User: The target is a carboxymuconolactone decarboxylase family protein from a Candidatus Jordarchaeia archaeon: MSPKGEEALKAFQKFSEEFPEDFKRFTAFAAKPYAFFDPKTRELIITTILATKGYESEFKFHLNELVRNGFTVEELRNLLLLILTYLGAPKFLQVFRWCKEEGKL

The starting design is a 71-residue minibinder: MSKSELLLTPKERKGAYEFRDLFIRSFVYSLVKDEGVSKEDAKKVYKKMRKIFDKALEEIEKETEEEEKKQ

Structure prediction before any mutation:
């Protein structure tokens, strides 16, 4: 395995080994919203949060999951309009570009 | 440490496994896209992270079952 793959895994593995009770809490904490929201709603919320934080690769992953769960192009356009309305043109243009790059617009 | 924080209903246990899969898939997706990790190595990372999660989820499931027997 490449050094970068080993390094990333090592950090995660150390978290789970050195803080086992906190790792269990992390897992259990996340389980509750995953049980509460249907997948389309959950992925919409996650994708929108990631857009506001500028996490490009994570946004693109969850955008793909959102579309796989039935989000339409029309719904995506309206999401982008809300982003424009509440976050402004620079963020809108950034997210619009990401959607185009993933082939979802 | 409160054990109630770790107790999961059957629906929440299913949610935990879905979270596990999506969290790991998102993690390895970013490794491939941002760090240049090969798809073959991403599969190895996925499998190892899945085992780590499964150990924790098995412990949570045992604790949940023990608490349900008290009720």
């Amino acid at each position: 395995m490449s050094p970068k793959g080993e390094e990333a895994l090592k950090a995660f593995q150390k978290f789970s080994e050195e803080f086992p009770e906190d790792f269990k809490r992390f897992t259990a904490f996340a389980a509750k919203p995953y049980a509460f929201f249907d997948p389309k709603t959950r992925e919409l919320i996650i994708t929108t949060i990631l857009a506001t934080k500028g996490y490009e690769s994570e946004f693109k992953f969850h955008l793909n999951e959102l579309v796989r769960n039935g989000f339409t192009v029309e719904e995506l356009r309206n999401l982008l309009l809300l982003i424009l309305t509440y976050l402004g043109a620079p963020k809108f243009l950034q997210v619009f570009r990401w959607c185009k790059e993933e082939g979802k617009l | 440490m409160s054990k109630s924080e770790l107790l999961l209903t059957p629906k929440e246990r299913k949610g935990a496994y879905e979270f596990r899969d999506l969290f790991i898939r998102s993690f390895v997706y970013s490794l491939v896209k941002d760090e240049g990790v090969s798809k073959e190595d991403a599969k190895k990372v996925y499998k190892k992270m899945r085992k780590i999660f499964d150990k924790a989820l098995e412990e949570i499931e045992k604790e949940t079952e023990e608490e349900e027997k008290k009720q």

How does it sit?

Model: All structures and binding effects here come from computation, not measurement. The binder lays two helices and its opening loop against a mostly helical surface. Nonpolar side chains cover the target's Phe12, Phe23, Phe26 and Tyr34, with salt bridges around them.

User: The first trial makes E5F, F19L, F23M and S26A. Binder Glu5 pairs with target Arg25, Phe19 lies against target Phe26, Ala30 and Tyr34, Phe23 meets target Phe26, and Ser26 target Phe61. Tell me what this does to affinity.

Model: It lowers predicted affinity. Phe5 trades the salt bridge for target Phe29, while Met23 and Ala26 keep their partners. Leu19 gains target Thr27 and Ala31 but leaves Phe26, as does binder Phe53. Thinner aromatic packing may be responsible.

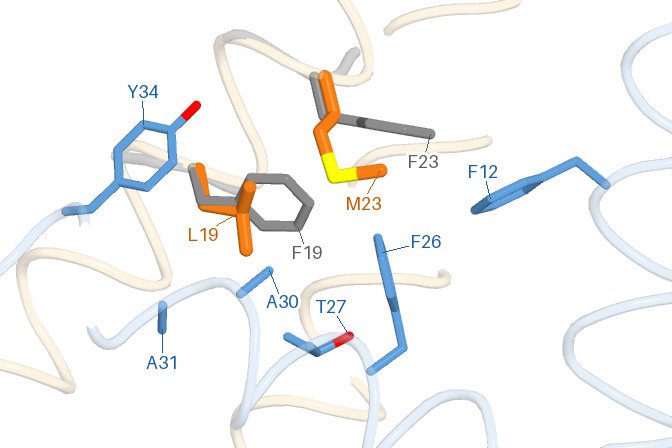
F19L and F23M near target Phe26, Ala30 and Tyr34, with old side chains gray, new ones orange and target residues blue. Dashes in these pictures mark polar contacts in a single prediction; the description keeps to bonds found in a majority of the models.

User: Binder Glu35 rests against target Lys4. Does the E35K variant bind more tightly than the current lead?

Model: Yes, it is predicted to bind more tightly, and becomes the lead. Lys35 only grazes target Lys4, so the contacts don't explain the gain.

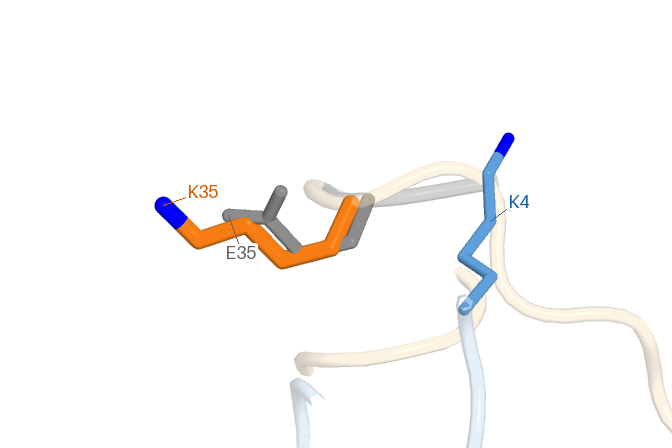
E35K beside target Lys4.

User: Binder Glu18 touches target Tyr34, Met49 touches target Phe12, and Glu63 pairs with target Lys24. Indicate whether E18D, M49K and E63K together raise, lower or preserve binding.

Model: They lower it in the prediction. Asp18 hardly reaches target Tyr34, and Lys63 loses the salt bridge. Lys49 brings a charge against the target's greasy Leu9 and Phe12, a plausible cost.

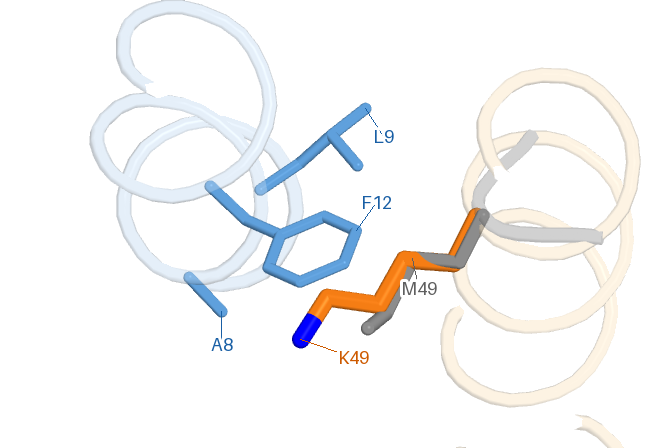
M49K near target Ala8, Leu9 and Phe12.

User: Next are L6I, F19E, F53M and E59A. Binder Leu6 touches target Lys24 and Arg25, Phe19 its Phe26, Ala30 and Tyr34, and Phe53 its Phe12, Phe23, Phe26 and Thr27. Glu59 pairs with target Lys24. Do they help or hurt?

Model: They hurt predicted binding. Ile6 keeps only target Arg25, and Ala59 cannot form a salt bridge. Glu19 and Met53 both lose target Phe26, and Met53 also loses Phe23. Removing rings from this nonpolar cluster probably contributes.

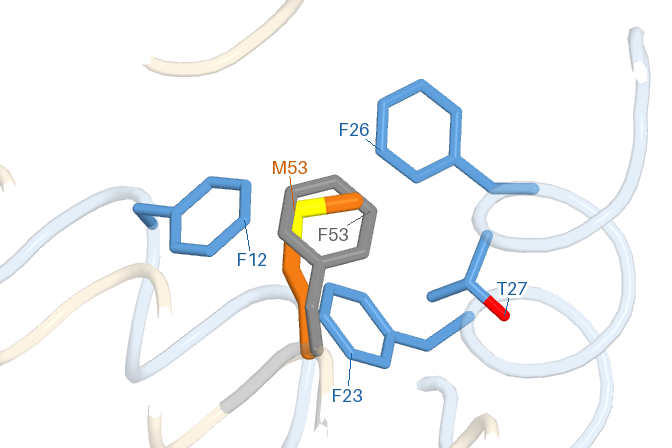
F53M among target Phe12, Phe23, Phe26 and Thr27.

User: Binder Glu5 now touches target Phe29, Leu22 its Tyr34, Phe61 and Glu65, and Leu57 its Thr27. Glu61 has no lasting partner. Say what E5D, L22T, L57I and E61I do to the interaction.

Model: They tighten the modelled interaction, and all carry forward. Asp5 only skims the target, Thr22 keeps just Tyr34, Ile57 stays on Thr27, and Ile61 remains free. The backbone of binder Leu7 gains a hydrogen bond to target Lys32. A better-seated loop may help, but no substitution can be credited individually.

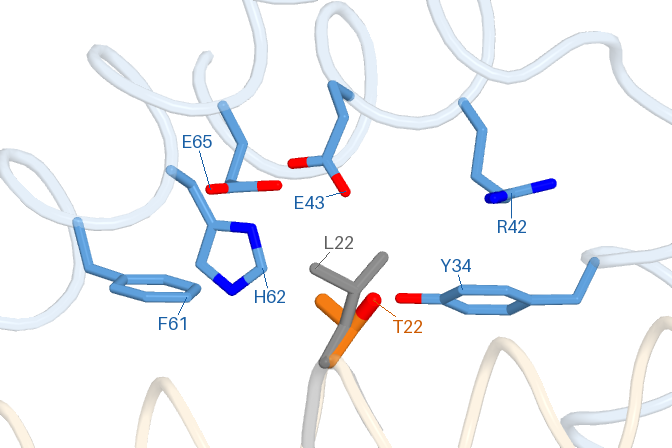
L22T near target Tyr34, Phe61 and Glu65.

User: Binder Ser30 hydrogen-bonds to target Glu58. Tell me what S30V does to affinity.

Model: Predicted affinity is about unchanged, so the lead keeps serine. Val30 nestles against target Ser57 and Glu58, perhaps offsetting the lost bond.

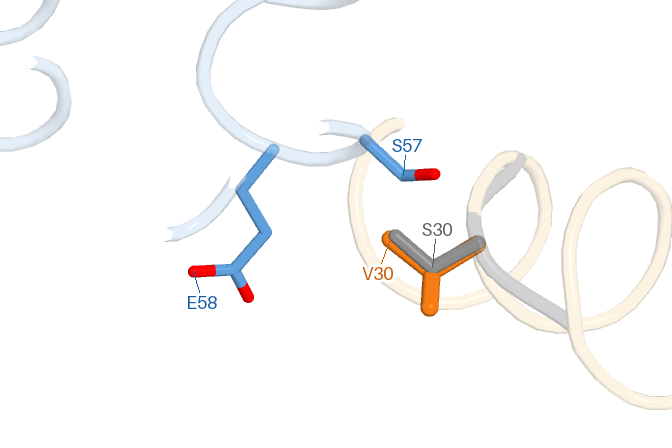
S30V beside target Ser57 and Glu58.

User: Now S30V comes with E40K, V45A and E63T. Binder Ser30 bonds to target Glu58, Glu40 is free, Val45 touches target Met1, and Glu63 pairs with target Lys24. Does this variant bind more tightly?

Model: Yes, by prediction, and it becomes the lead. Val30 sits as it did alone, while Lys40 and Thr63 make no lasting contact. Ala45 meets target Leu9, and binder Phe27 gains target Leu9 and Phe12. The smaller alanine may let the helices settle closer. The salt bridge from position 63 appears dispensable.

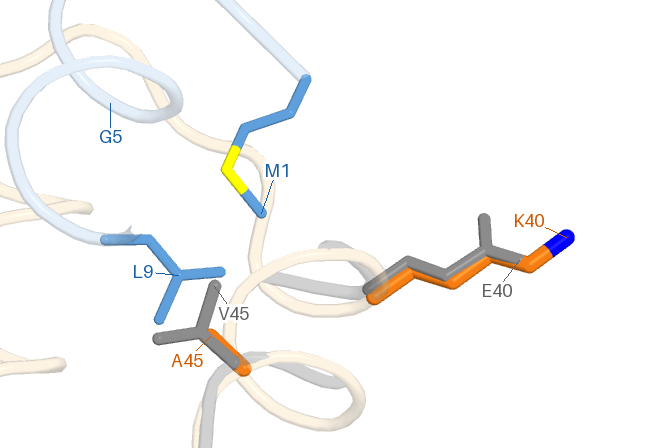
V45A and E40K with target Met1, Gly5 and Leu9.

User: Consider L7F, R25L, F27L and A56N. Binder Leu7 bonds through its backbone to target Lys32, and Arg25 touches target Phe61 and pairs with Glu65. Phe27 covers target Ala8, Leu9 and Phe12, and Ala56 meets target Phe23. Do they raise, lower or preserve binding?

Model: They lower computed binding. Phe7 keeps the backbone bond, and Asn56 adds a hydrogen bond to target Thr27. However, Leu25 forfeits the salt bridge and Leu27 loses its nonpolar patch, which likely outweighs that addition.

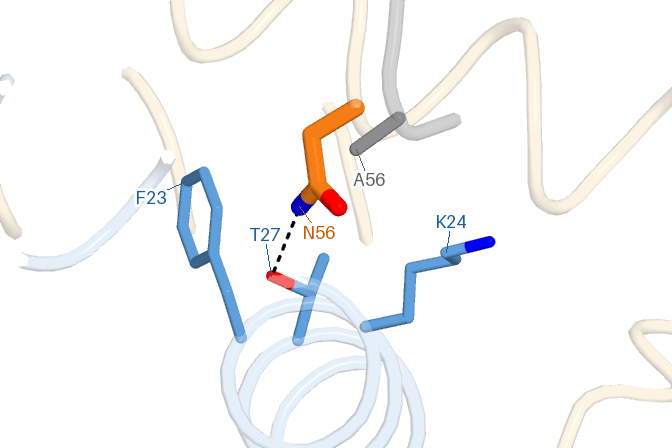
A56N near target Phe23, Lys24 and Thr27.

User: What about F19I, T22F, L31F and D34E? Binder Phe19 spans target Phe26, Ala30 and Tyr34, Thr22 touches its Tyr34, Leu31 its Gly5, and Asp34 bonds to its Ser57. Help or hurt?

Model: They hurt predicted binding badly. Ile19 retains only target Ala30, Phe22 moves to target Glu58, Phe31 shifts to target Ala8, and Glu34 loses its bond. Binder Lys11 also loses its bond to target Ala35, suggesting a poorer fit along the first helix.

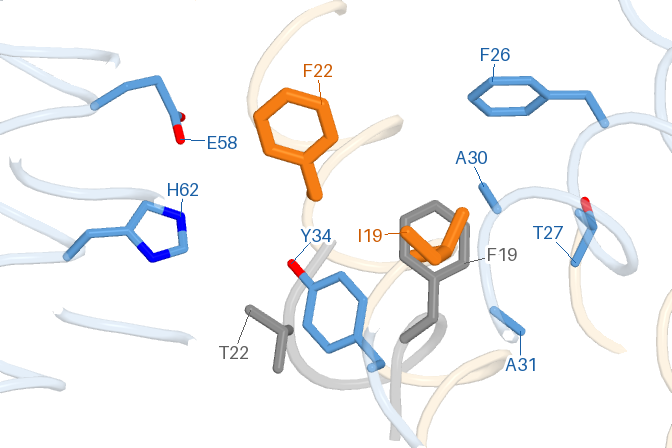
F19I and T22F near target Phe26, Ala30, Tyr34 and Glu58.

User: Take L8I, F19Y, F27Y and D34N. Binder Leu8 touches target Ala28, Ala31 and Lys32, Phe19 and Phe27 occupy their nonpolar patches, and Asp34 bonds to target Ser57. Say what happens to the interaction.

Model: It loosens in the model. Ile8 keeps only target Ala28, while Tyr19 adds target Thr27 and Asn34 retains its bond. Tyr27 exchanges its packing for a hydrogen bond to the backbone of target Ala8. Hydroxyls may suit these greasy sites poorly.

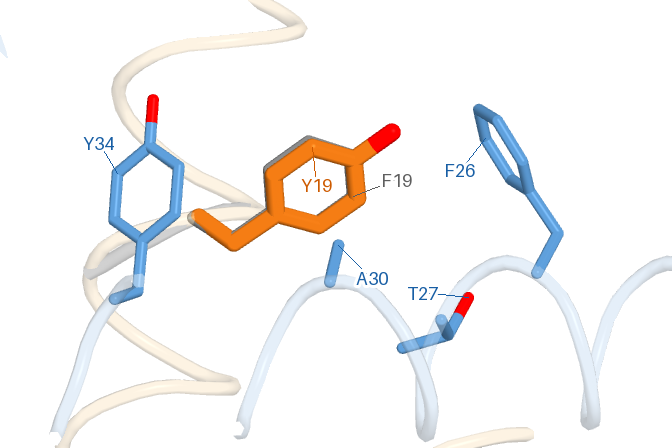
F19Y among target Phe26, Thr27, Ala30 and Tyr34.

User: Binder Leu8 still touches target Ala28, Ala31 and Lys32, Arg13 is free, and Lys48 brushes target Leu9 and Gln13. Tell me what L8V, R13Q and K48I do to affinity.

Model: They raise predicted affinity, giving a new lead. Val8 and the binder's Gln13 have no lasting partners, but Ile48 settles against target Gln13. The backbones of binder Lys3 and Leu6 replace that of Leu7 in bonding to target Lys32. Either the rearranged loop or the new packing could contribute.

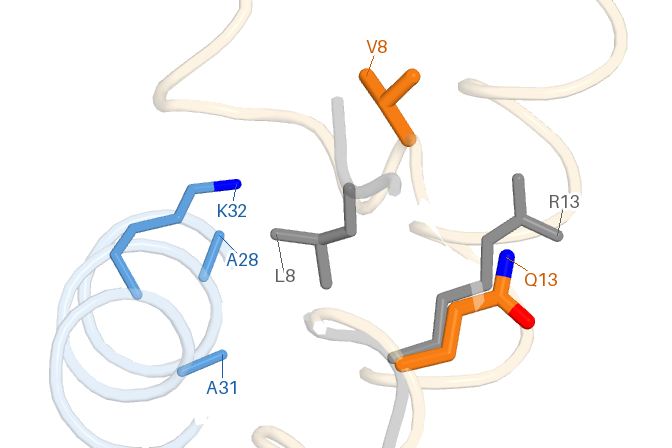
L8V and R13Q with target Ala28, Ala31 and Lys32.

User: Next come D5S, K11R, K35P and A56D. Binder Asp5 skims target Arg25 and Ala28, Lys11 bonds to its Ala35 backbone, Lys35 holds its Ser2 and Lys4, and Ala56 meets its Phe23. Is binding tighter than in the current lead?

Model: No, it is predicted to be much weaker. Arg11 adds a bond to the backbone of target Phe36, and Asp56 one to target Thr27, but Ser5 and Pro35 lose contact. Proline lacks a backbone NH and may distort the loop, while aspartate puts charge against target Phe23.

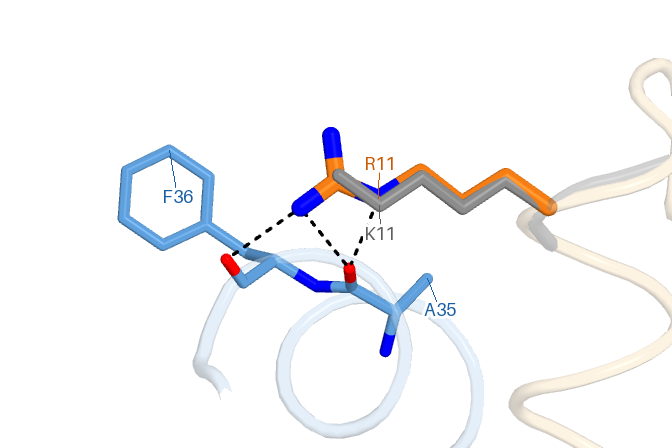
K11R beside target Ala35 and Phe36.

User: Binder Ile57 leans on target Thr27. Indicate whether I57A raises, lowers or preserves binding.

Model: It lowers predicted binding sharply. Ala57 falls short of target Thr27, binder Ile60 loses that residue too, and the loop's backbone bonds to target Lys32 disappear. A bulky side chain here probably supports the surrounding interface.

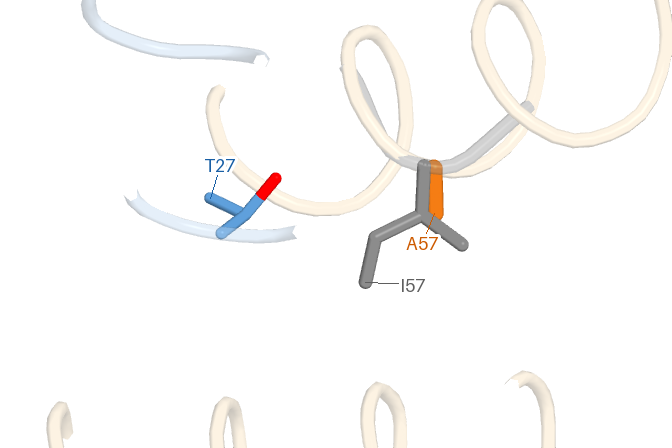
I57A beside target Thr27.

User: Binder Glu12 pairs with target Lys32, Ser26 touches target Phe61, and Tyr29 touches target Ser57 and Phe61. Do E12Y, S26V and Y29S help or hurt?

Model: They hurt, as computed. Tyr12 lies against target Lys32 and Ala35, Val26 adds target Glu58 and His62, and Ser29 keeps only target Phe61. Losing the salt bridge and the loop's bonds to target Lys32 may outweigh the extra packing.

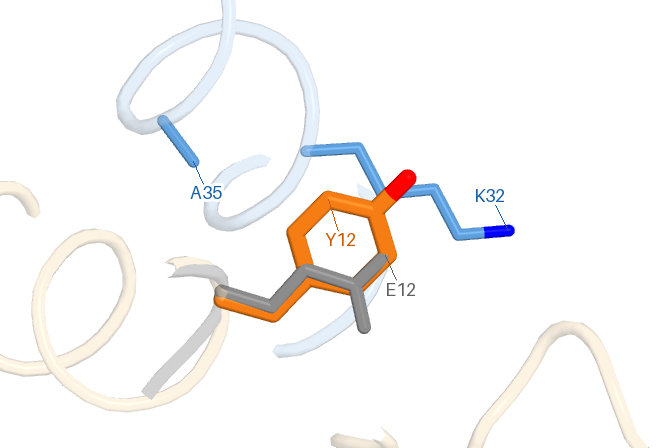
E12Y near target Lys32 and Ala35.

User: Binder Leu6 bonds through its backbone to target Lys32, which Leu7 grazes. Asp41 bonds to the target's Met1 backbone, and Ala45 touches target Leu9. Say what L6R, L7H, D41F and A45I do to the interaction.

Model: They loosen the predicted interaction. Arg6 pairs with target Glu21 but approaches the like-charged Arg25, and His7 takes over the backbone bond. Phe41 and Ile45 both reach target Gly5, while binder Phe27 loses target Leu9 and Phe12. The added bulk may wedge it away.

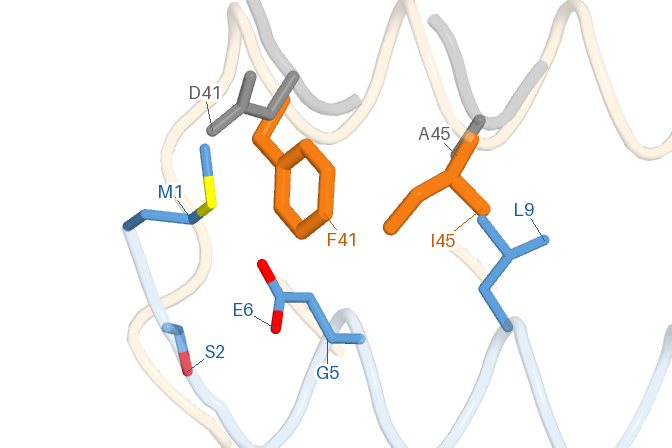
D41F and A45I near target Met1, Gly5, Glu6 and Leu9.

User: Binder Phe27 covers target Ala8, Leu9 and Phe12. Tell me what F27L alone does to affinity.

Model: It lowers predicted affinity. Leu27 makes no lasting contact, so this patch seems to need the ring's reach as well as its nonpolar character.

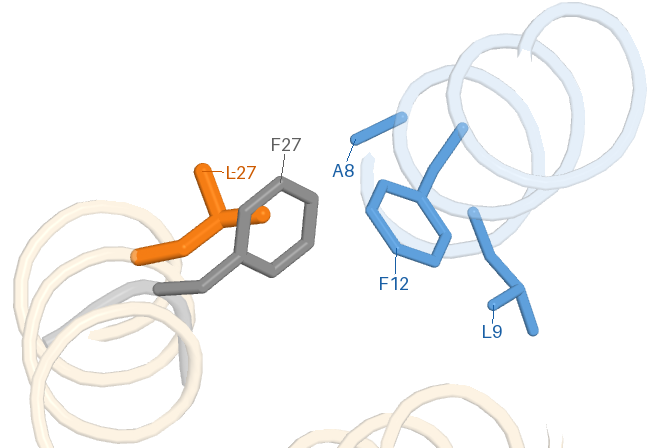
F27L near target Ala8, Leu9 and Phe12.

User: Binder Tyr29 rests against target Ser57 and Phe61. Does the Y29F variant bind more tightly?

Model: No, predicted binding is essentially unchanged, and tyrosine stays. The new ring keeps the same partners, suggesting that the hydroxyl adds little.

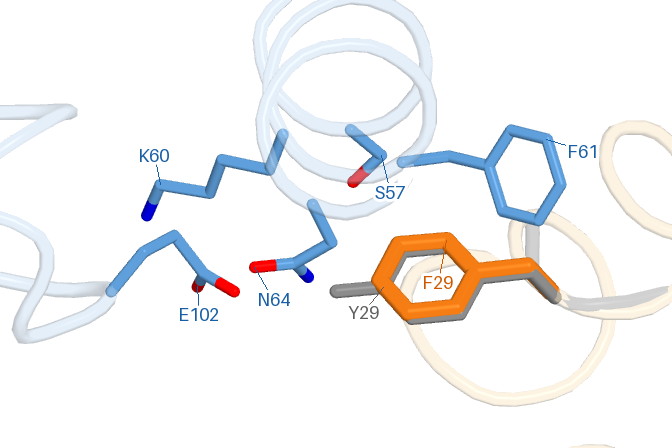
Y29F near target Ser57, Lys60 and Phe61.

User: Which design is best overall, and what does this target want?

Model: The best is the lead completed by L8V, R13Q and K48I: MSKSDLLVTPKEQKGAYEFRDTFIRSFVYVLVKDKGVSKKDAKKAYKIMRKIFDKAIEEIIKTTEEEEKKQ

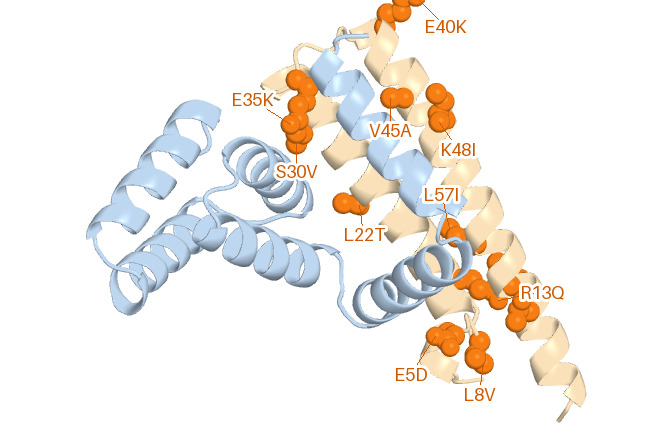
The final complex, with the target pale blue, the binder pale orange and side chains that differ from the start as orange spheres.

It also carries E5D, L22T, S30V, E35K, E40K, V45A, L57I, E61I and E63T. It is predicted to bind far better than the start, with a confidently modelled interface.

The predictions favor a nonpolar core. Single substitutions support binder Phe27 over target Ala8, Leu9 and Phe12, and a bulky residue such as Ile57 against target Thr27. They also favor lysine over glutamate at binder position 35, and allow either tyrosine or phenylalanine at 29.

Combined substitutions suggest, less firmly, keeping binder Phe19, Met49 and Phe53 against the target's aromatic residues, with small side chains at 22, 45 and 56. At the rim, the favored design pairs binder Glu12, Arg25 and Glu59 with target Lys32, Glu65 and Lys24. The predictions argue against shrinking the core residues, placing charges or hydroxyls in the nonpolar patches, or crowding the target's first helix.